# Fitting a nanobody to a charged helical surface

A surface that mixes charged and nonpolar side chains poses a chemical problem: a binder must cover the greasy patches without stripping water from charges it cannot pair. Here that surface belonged to a four-helix bundle copper-binding protein from Persephonella sp., and the binder was a nanobody. All structures and binding effects below were predicted by computation, and none were measured.

Target sequence: MSKKLKFGLINLIFFKLSFAQSISELQIKYQKLACKILEKSYQTCFEASQRLNIFKDSDGCNELSLEILSATVEEYKKTDKAFMELAKRASIVCFKACMGDDEVLNNIRNECNTR

Starting nanobody: EVQLVESGGGLVQPGGSLRLSCAASGVGKFRTIVGWFRQAPGKGREFVATHARSNSGGRTNYADSVKGRFTISRDNAGNSVYLQMNSLRAEDTAVYYCLFLRIAVFLTDSPFVYWGQGTQVTVSS

Predicted starting complex, target first:
Amino acid sequence: MSKKLKFGLINLIFFKLSFAQSISELQIKYQKLACKILEKSYQTCFEASQRLNIFKDSDGCNELSLEILSATVEEYKKTDKAFMELAKRASIVCFKACMGDDEVLNNIRNECNTR
Amino acid sequence: EVQLVESGGGLVQPGGSLRLSCAASGVGKFRTIVGWFRQAPGKGREFVATHARSNSGGRTNYADSVKGRFTISRDNAGNSVYLQMNSLRAEDTAVYYCLFLRIAVFLTDSPFVYWGQGTQVTVSS
Repeated sequence: MSKKLKFGLINLIFFKLSFAQSISELQIKYQKLACKILEKSYQTCFEASQRLNIFKDSDGCNELSLEILSATVEEYKKTDKAFMELAKRASIVCFKACMGDDEVLNNIRNECNTR
Repeated sequence: EVQLVESGGGLVQPGGSLRLSCAASGVGKFRTIVGWFRQAPGKGREFVATHARSNSGGRTNYADSVKGRFTISRDNAGNSVYLQMNSLRAEDTAVYYCLFLRIAVFLTDSPFVYWGQGTQVTVSS
């Protein structure tokens, strides 16, 4: 292998490693944001229903979950597919929290907490 | 600081009407669900009505006991909430509390819910 070819291959490998590190850092930031949104959605809807008794039936909980969906999309001003799926997931978490489903919090913590 | 002040309560005969108002300050531009709860003597606080603002003009929800008789509304700025109470009955006698529920999912330490001090409604002959 010539020195020029070997040098070009080393630079290409270094570029790919730096790009992979940047992608990993972006994925970690997204995961942290997603976890904060899901946990806050749980807390908000659990408070409203289980502690304040405001939305204690399925119709009320559905209304609250739709407001969480709308608020999440509006406040973050994001429309990409991954974020829209996150917003829908936050709405589902809200509905389950509102209906008193304790299992959903454990699932969020297992997914988001690296132990 | 969020502050809620109710007004418009009083004494009214059965079949009469009252309009309650709740003026809010310190809520800023937060997206909120607003509502009314009531508490009769010796009972817990019970849900009356909510208004959740949405892009399509808002969603309302009412307790079955007041549906068709009470109407919740909110001004354009969202800083005042109203409860129009028609066809009042003795069982509507209670202290009425307005509620602002903050539904923003950002990581703030602000309380999720704010209550007013209450306004008395008495329906009696």

Residues are numbered sequentially along each chain, without an antibody numbering scheme. Every change was made in the binder and compared with the parent sequence, the best design up to that point.

Initially, the binder's CDR3 lay along the target's helices, its CDR1 residue R31 paired with target E67 and E74, and its I33 and T50 met target loop residues F55 and I54.

## I to V at position 103, L to I at position 107

These CDR3 changes left the modelled interaction about the same, and the parent sequence stayed. Binder V103 packed against target E67 and I68 as isoleucine had, suggesting that the lost carbon mattered little. Binder I107 only grazed target K36, where leucine had rested.

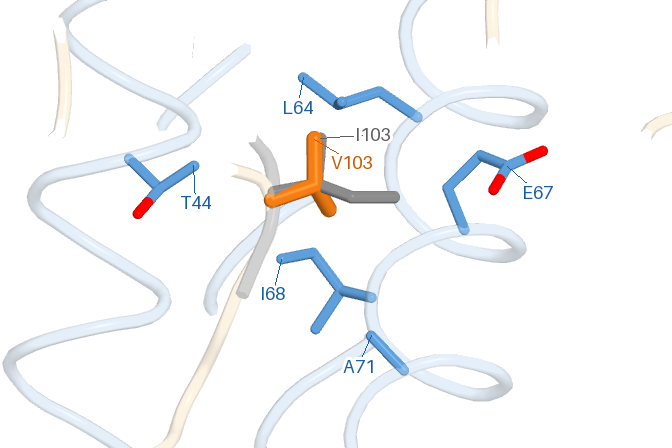
I to V at position 103 near target L64, E67 and I68, with the old side chain gray, the new one orange and target residues blue. Here and below, any dashes link polar atoms that lie close in one sampled model; the text follows the consensus of the predictions, so the two can differ.

## R to K at position 102, F to Y at position 112

The modelled interaction held level with this CDR3 pair, which was not kept. Binder residue 102 hardly reached target T44 in either form. Binder F112 had packed against target Q43, T44 and E47, whereas tyrosine hydrogen-bonded to K40 and Q43, apparently an even trade.

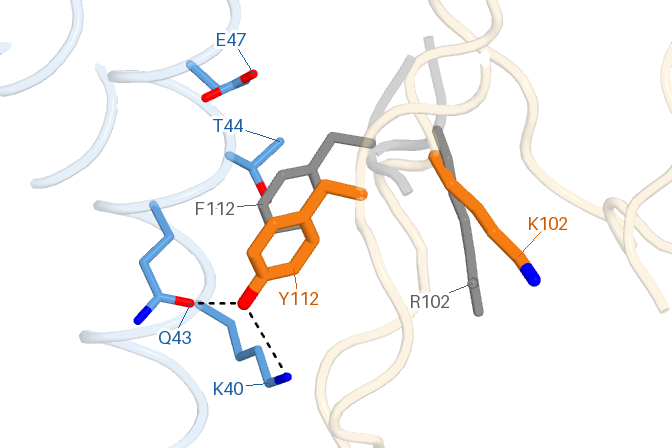
F to Y at position 112 and R to K at position 102, with target K40, Q43, T44 and E47.

## A to S at position 104, V to D at position 113

Together these CDR3 changes made the modelled interaction stronger, and the design became the parent sequence. Binder A104 had scarcely met target E75; serine hydrogen-bonded to it and made a backbone hydrogen bond to target T44. Binder V113 had lacked a steady partner, while aspartate formed a salt bridge with target R51. Both supplied plausible polar matches, so neither could take sole credit.

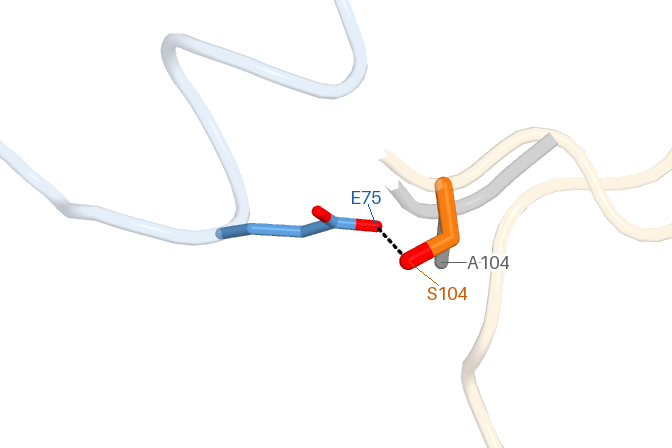
A to S at position 104, beside target E75.

## R to H at position 31, F to D at position 106

This pair, in CDR1 and CDR3, had no clear effect on the modelled interaction and was dropped. Binder H31 replaced arginine's salt bridges to target E67 and E74 with hydrogen bonds, perhaps an adequate substitute. Binder D106 lost the ring's packing against target E75 and Y76 but kept the backbone hydrogen bond to E75.

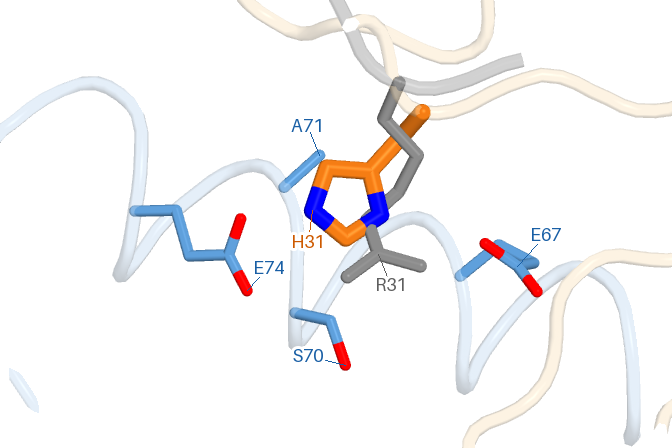
R to H at position 31, with target E67, S70, A71 and E74.

## I to Y at position 103, D to W at position 113

With both aromatics in CDR3, the modelled interaction got weaker, so the parent sequence stood. Binder Y103 left target E67 and reached K40, T44 and A71, while binder W113 exchanged the bridge to target R51 for packing on A48, L52 and I54. The nanobody shifted, and its R31 lost the bridge to target E67. The added bulk may have displaced it.

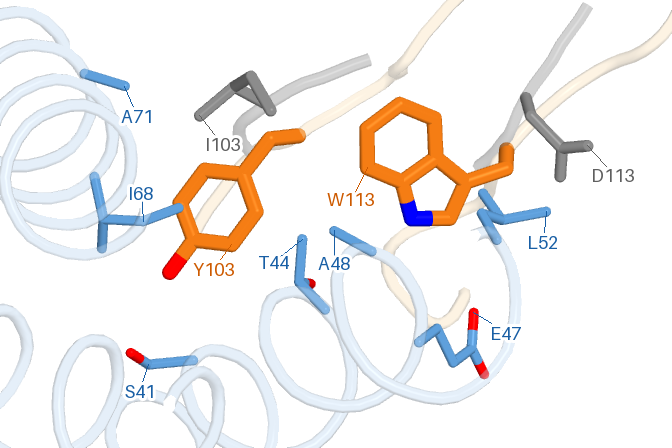
I to Y at position 103 and D to W at position 113, with target T44, A48, L52, I68 and A71.

## L to F at position 101, F to N at position 112

A stronger modelled interaction followed these CDR3 changes, and both were carried forward. Binder L101 had only brushed the target, but phenylalanine packed against target T44, E47, A48 and L52, the patch previously covered by binder F112. Asparagine at 112 instead hydrogen-bonded to target T44 and E47. The pair seemed to divide the work between a ring for packing and an amide for polar groups.

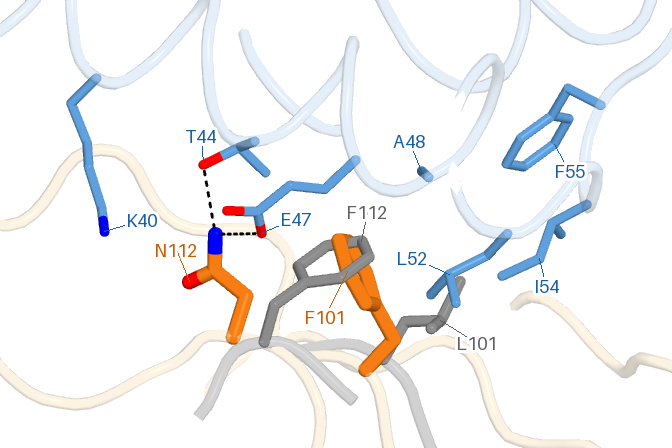
L to F at position 101 and F to N at position 112, with target T44, E47, A48 and L52.

## I to E at position 103

This CDR3 change made the modelled interaction weaker and was discarded. Binder I103 had packed against target L64, E67 and I68. Glutamate kept only L64 and brought its negative charge close to E67, so repulsion and lost packing probably both contributed.

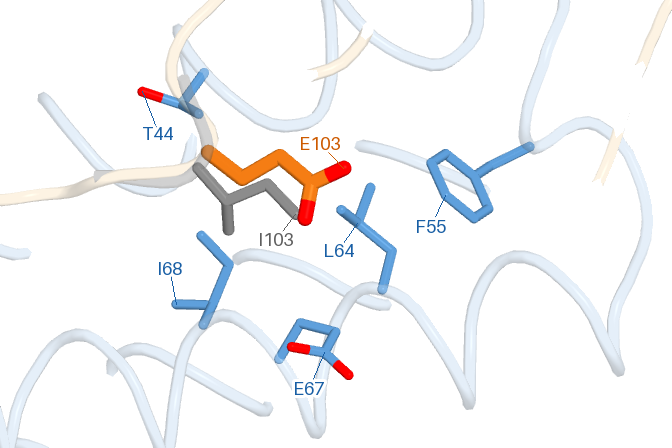
I to E at position 103, with target L64, E67 and I68.

## V to W at position 105

The modelled interaction got weaker with tryptophan at this CDR3 position, and valine was retained. Binder V105 had nestled among target I37, S41, I68 and T72. Tryptophan lost that packing and the backbone hydrogen bond to target Y76, keeping only the one to E75. The indole was probably too large for the space.

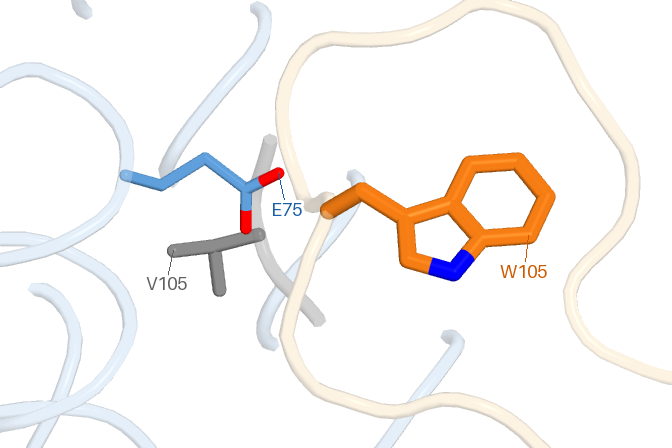
V to W at position 105 beside target E75, with the old binder laid onto the new pose.

## I to V at position 103

Made alone, this CDR3 change left the modelled interaction essentially unchanged, and isoleucine stayed. Binder V103 still reached target L64, E67 and I68, suggesting that either branched nonpolar side chain could serve.

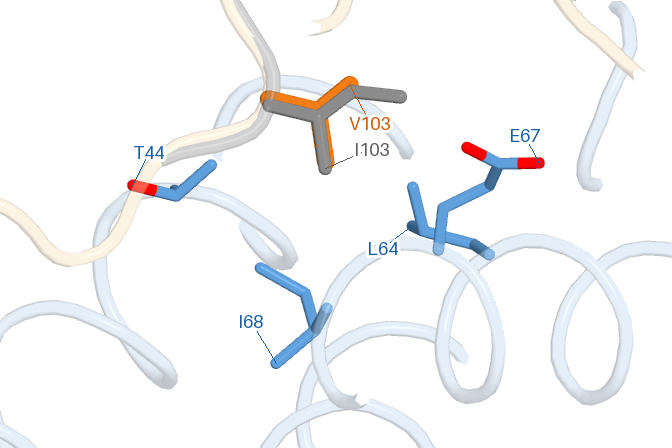
I to V at position 103, with target T44, L64, E67 and I68.

## A to L at position 52

Leucine at this CDR2 position made the modelled interaction stronger and entered the parent sequence. Binder A52 had only skimmed target E63, whereas leucine packed against F55, E63 and E67. It probably filled a gap bordered by the aromatic ring and the nonpolar stems of the glutamates. Binder R59 also gained a salt bridge with target D57.

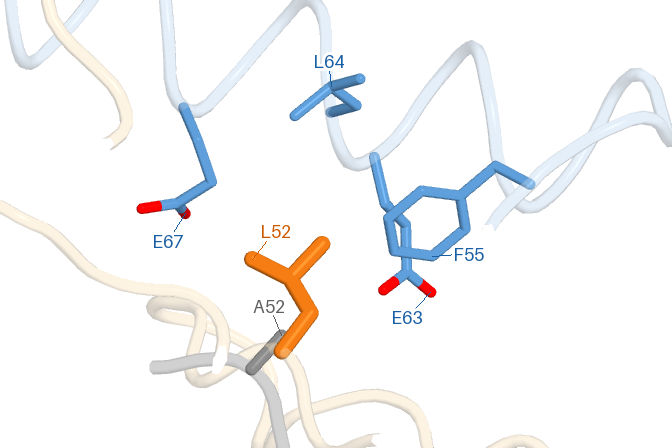
A to L at position 52, with target F55, E63, L64 and E67.

## R to D at position 31, N to H at position 112

The modelled interaction got much weaker with this CDR1 and CDR3 pair, which was rejected. Binder D31 lost all of arginine's steady contacts, plausibly repelled by target E67 and E74. Binder H112 kept a hydrogen bond to target T44 but lost the one to E47. The charge reversal was the likelier cause, though it was not tested alone.

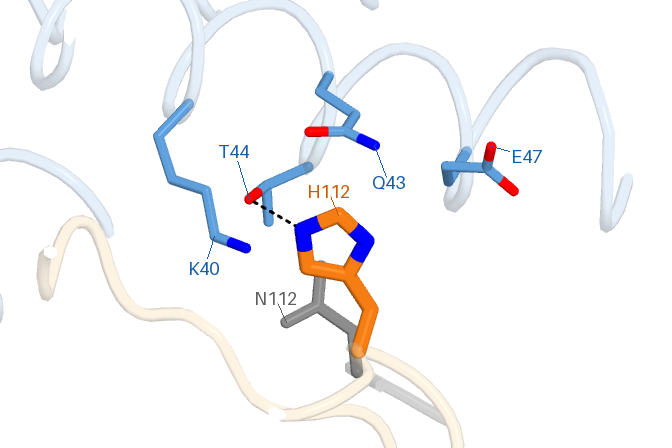
N to H at position 112, with target K40, Q43, T44 and E47.

## I to V at position 103, S to N at position 104

These neighbouring CDR3 changes gave a much weaker modelled interaction and were not kept. Binder V103 lost target L64, while binder N104 lost serine's hydrogen bond to target E75 and leaned against K40. Because valine alone had been tolerated in an earlier parent sequence, suspicion fell on the larger asparagine.

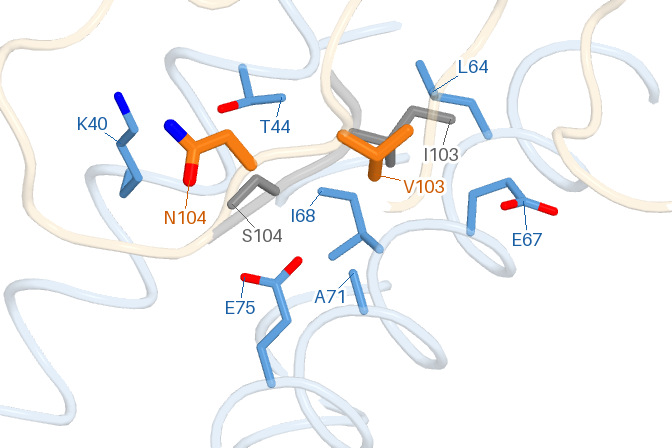
I to V at position 103 and S to N at position 104, with target K40, T44, L64, E67, I68 and E75.

## R to Y at position 31

Tyrosine in this CDR1 position made the modelled interaction weaker, so arginine remained. Binder Y31 still packed against target S70 and A71 but lost the salt bridges to E67 and E74. Unlike histidine, it formed no replacement hydrogen bonds, suggesting that packing alone was insufficient here.

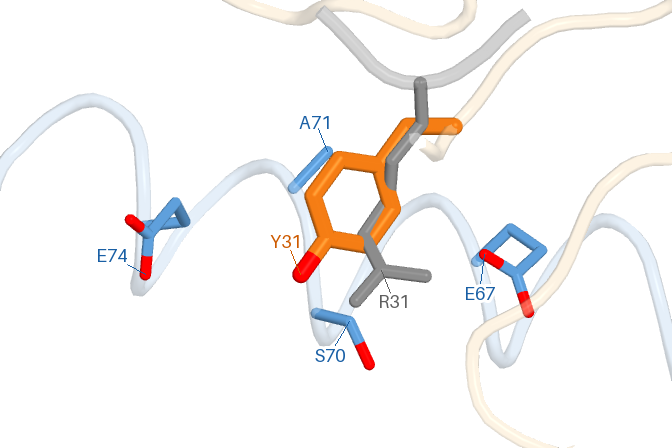
R to Y at position 31, with target E67, S70, A71 and E74.

## L to T at position 52, S to D at position 104

The modelled interaction became much weaker after these CDR2 and CDR3 changes, and the parent sequence stood. Binder T52 met target I54 and F55 but lost leucine's packing on E63 and E67. Binder D104 gave up the hydrogen bonds to target T44 and E75 for one to Y76, possibly avoiding the like charge of E75. Either change could have done the damage.

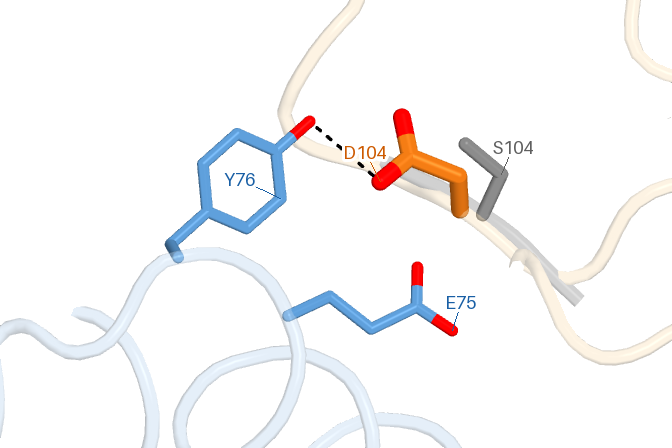
S to D at position 104, with target E75 and Y76.

## L to G at position 107

Removing this CDR3 side chain made little difference to the modelled interaction, and the design was not adopted. Binder L107 had rested on target K36, while glycine merely grazed K40. Binder T108 took up packing on target K36, which may have compensated.

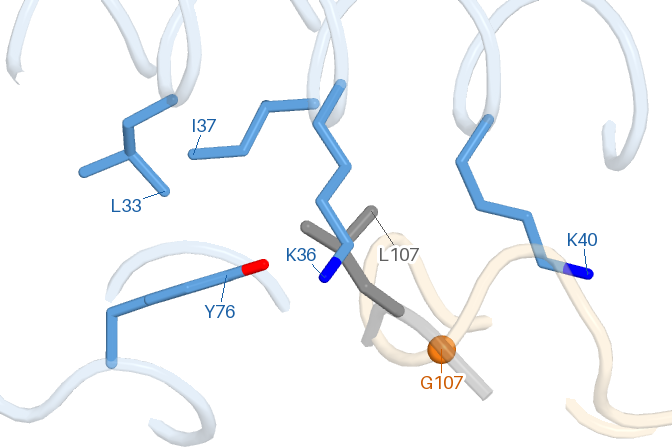
L to G at position 107, with target K36, I37 and K40.

## D to T at position 113

The modelled interaction stayed about level with this CDR3 change, and aspartate was kept. Binder T113 traded the salt bridge with target R51 for a hydrogen bond to E47. The bridge therefore seemed replaceable by another polar contact.

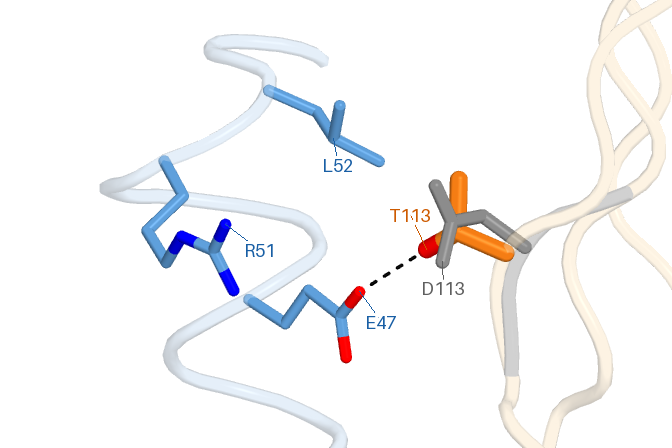
D to T at position 113, with target E47, R51 and L52.

## I to K at position 33, L to K at position 99

These lysines, in CDR1 and CDR3, made the modelled interaction much weaker and were discarded. Binder K33 packed against target I54 and F55 as isoleucine had, and binder K99 met target L52, which leucine had hardly touched. Neither found a charged partner, so burying their charges was probably costly. Binder N112 also lost its hydrogen bond to target E47.

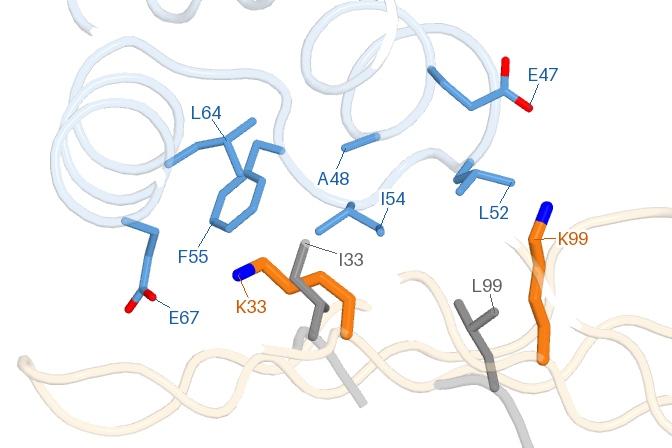
I to K at position 33 and L to K at position 99, with target E47, L52, I54 and F55.

## The final design

The best design combined A to L at position 52, L to F at position 101, A to S at position 104, F to N at position 112 and V to D at position 113. Its modelled interaction was much stronger than the starting nanobody's, and its interface was predicted with confidence.

Final nanobody: EVQLVESGGGLVQPGGSLRLSCAASGVGKFRTIVGWFRQAPGKGREFVATHLRSNSGGRTNYADSVKGRFTISRDNAGNSVYLQMNSLRAEDTAVYYCLFFRISVFLTDSPNDYWGQGTQVTVSS

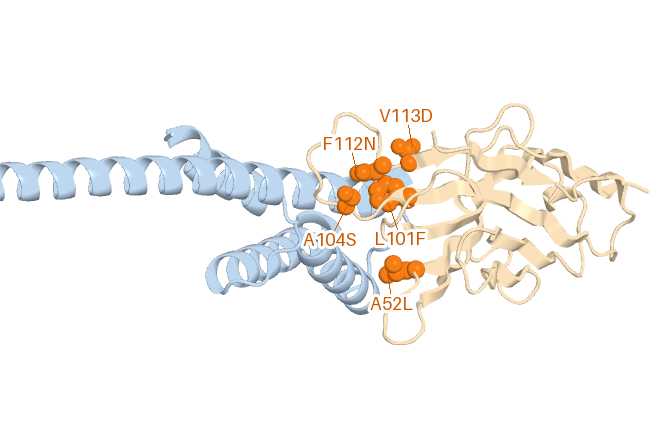
The final complex, with the target pale blue, the binder pale orange and side chains that differ from the start shown as orange spheres.

## What this target wanted from a binder

The predictions favored nonpolar side chains of fitting size at the main packing positions: binder L52 against target F55, E63 and E67; isoleucine or valine at 103 against target L64, E67 and I68; and compact V105 among target I37, S41, I68 and T72. Binder F101 covered target A48 and L52, though it was tested only together with N112.

Around these, the predictions favored matched polar groups: binder R31, or possibly histidine, for target E67 and E74; small S104 for target E75; N112 for target T44 and E47; and aspartate or threonine at 113 for target R51 or E47, respectively. The side chains at binder positions 106 and 107 appeared more forgiving.

The predictions argued against glutamate at binder position 103, tryptophan at 105 and tyrosine at 31. On the less certain evidence of paired changes, they also disfavored aspartate at 31, asparagine or aspartate at 104, bulky aromatics at 103 and 113, and unpaired lysines against the target's nonpolar L52, I54 and F55.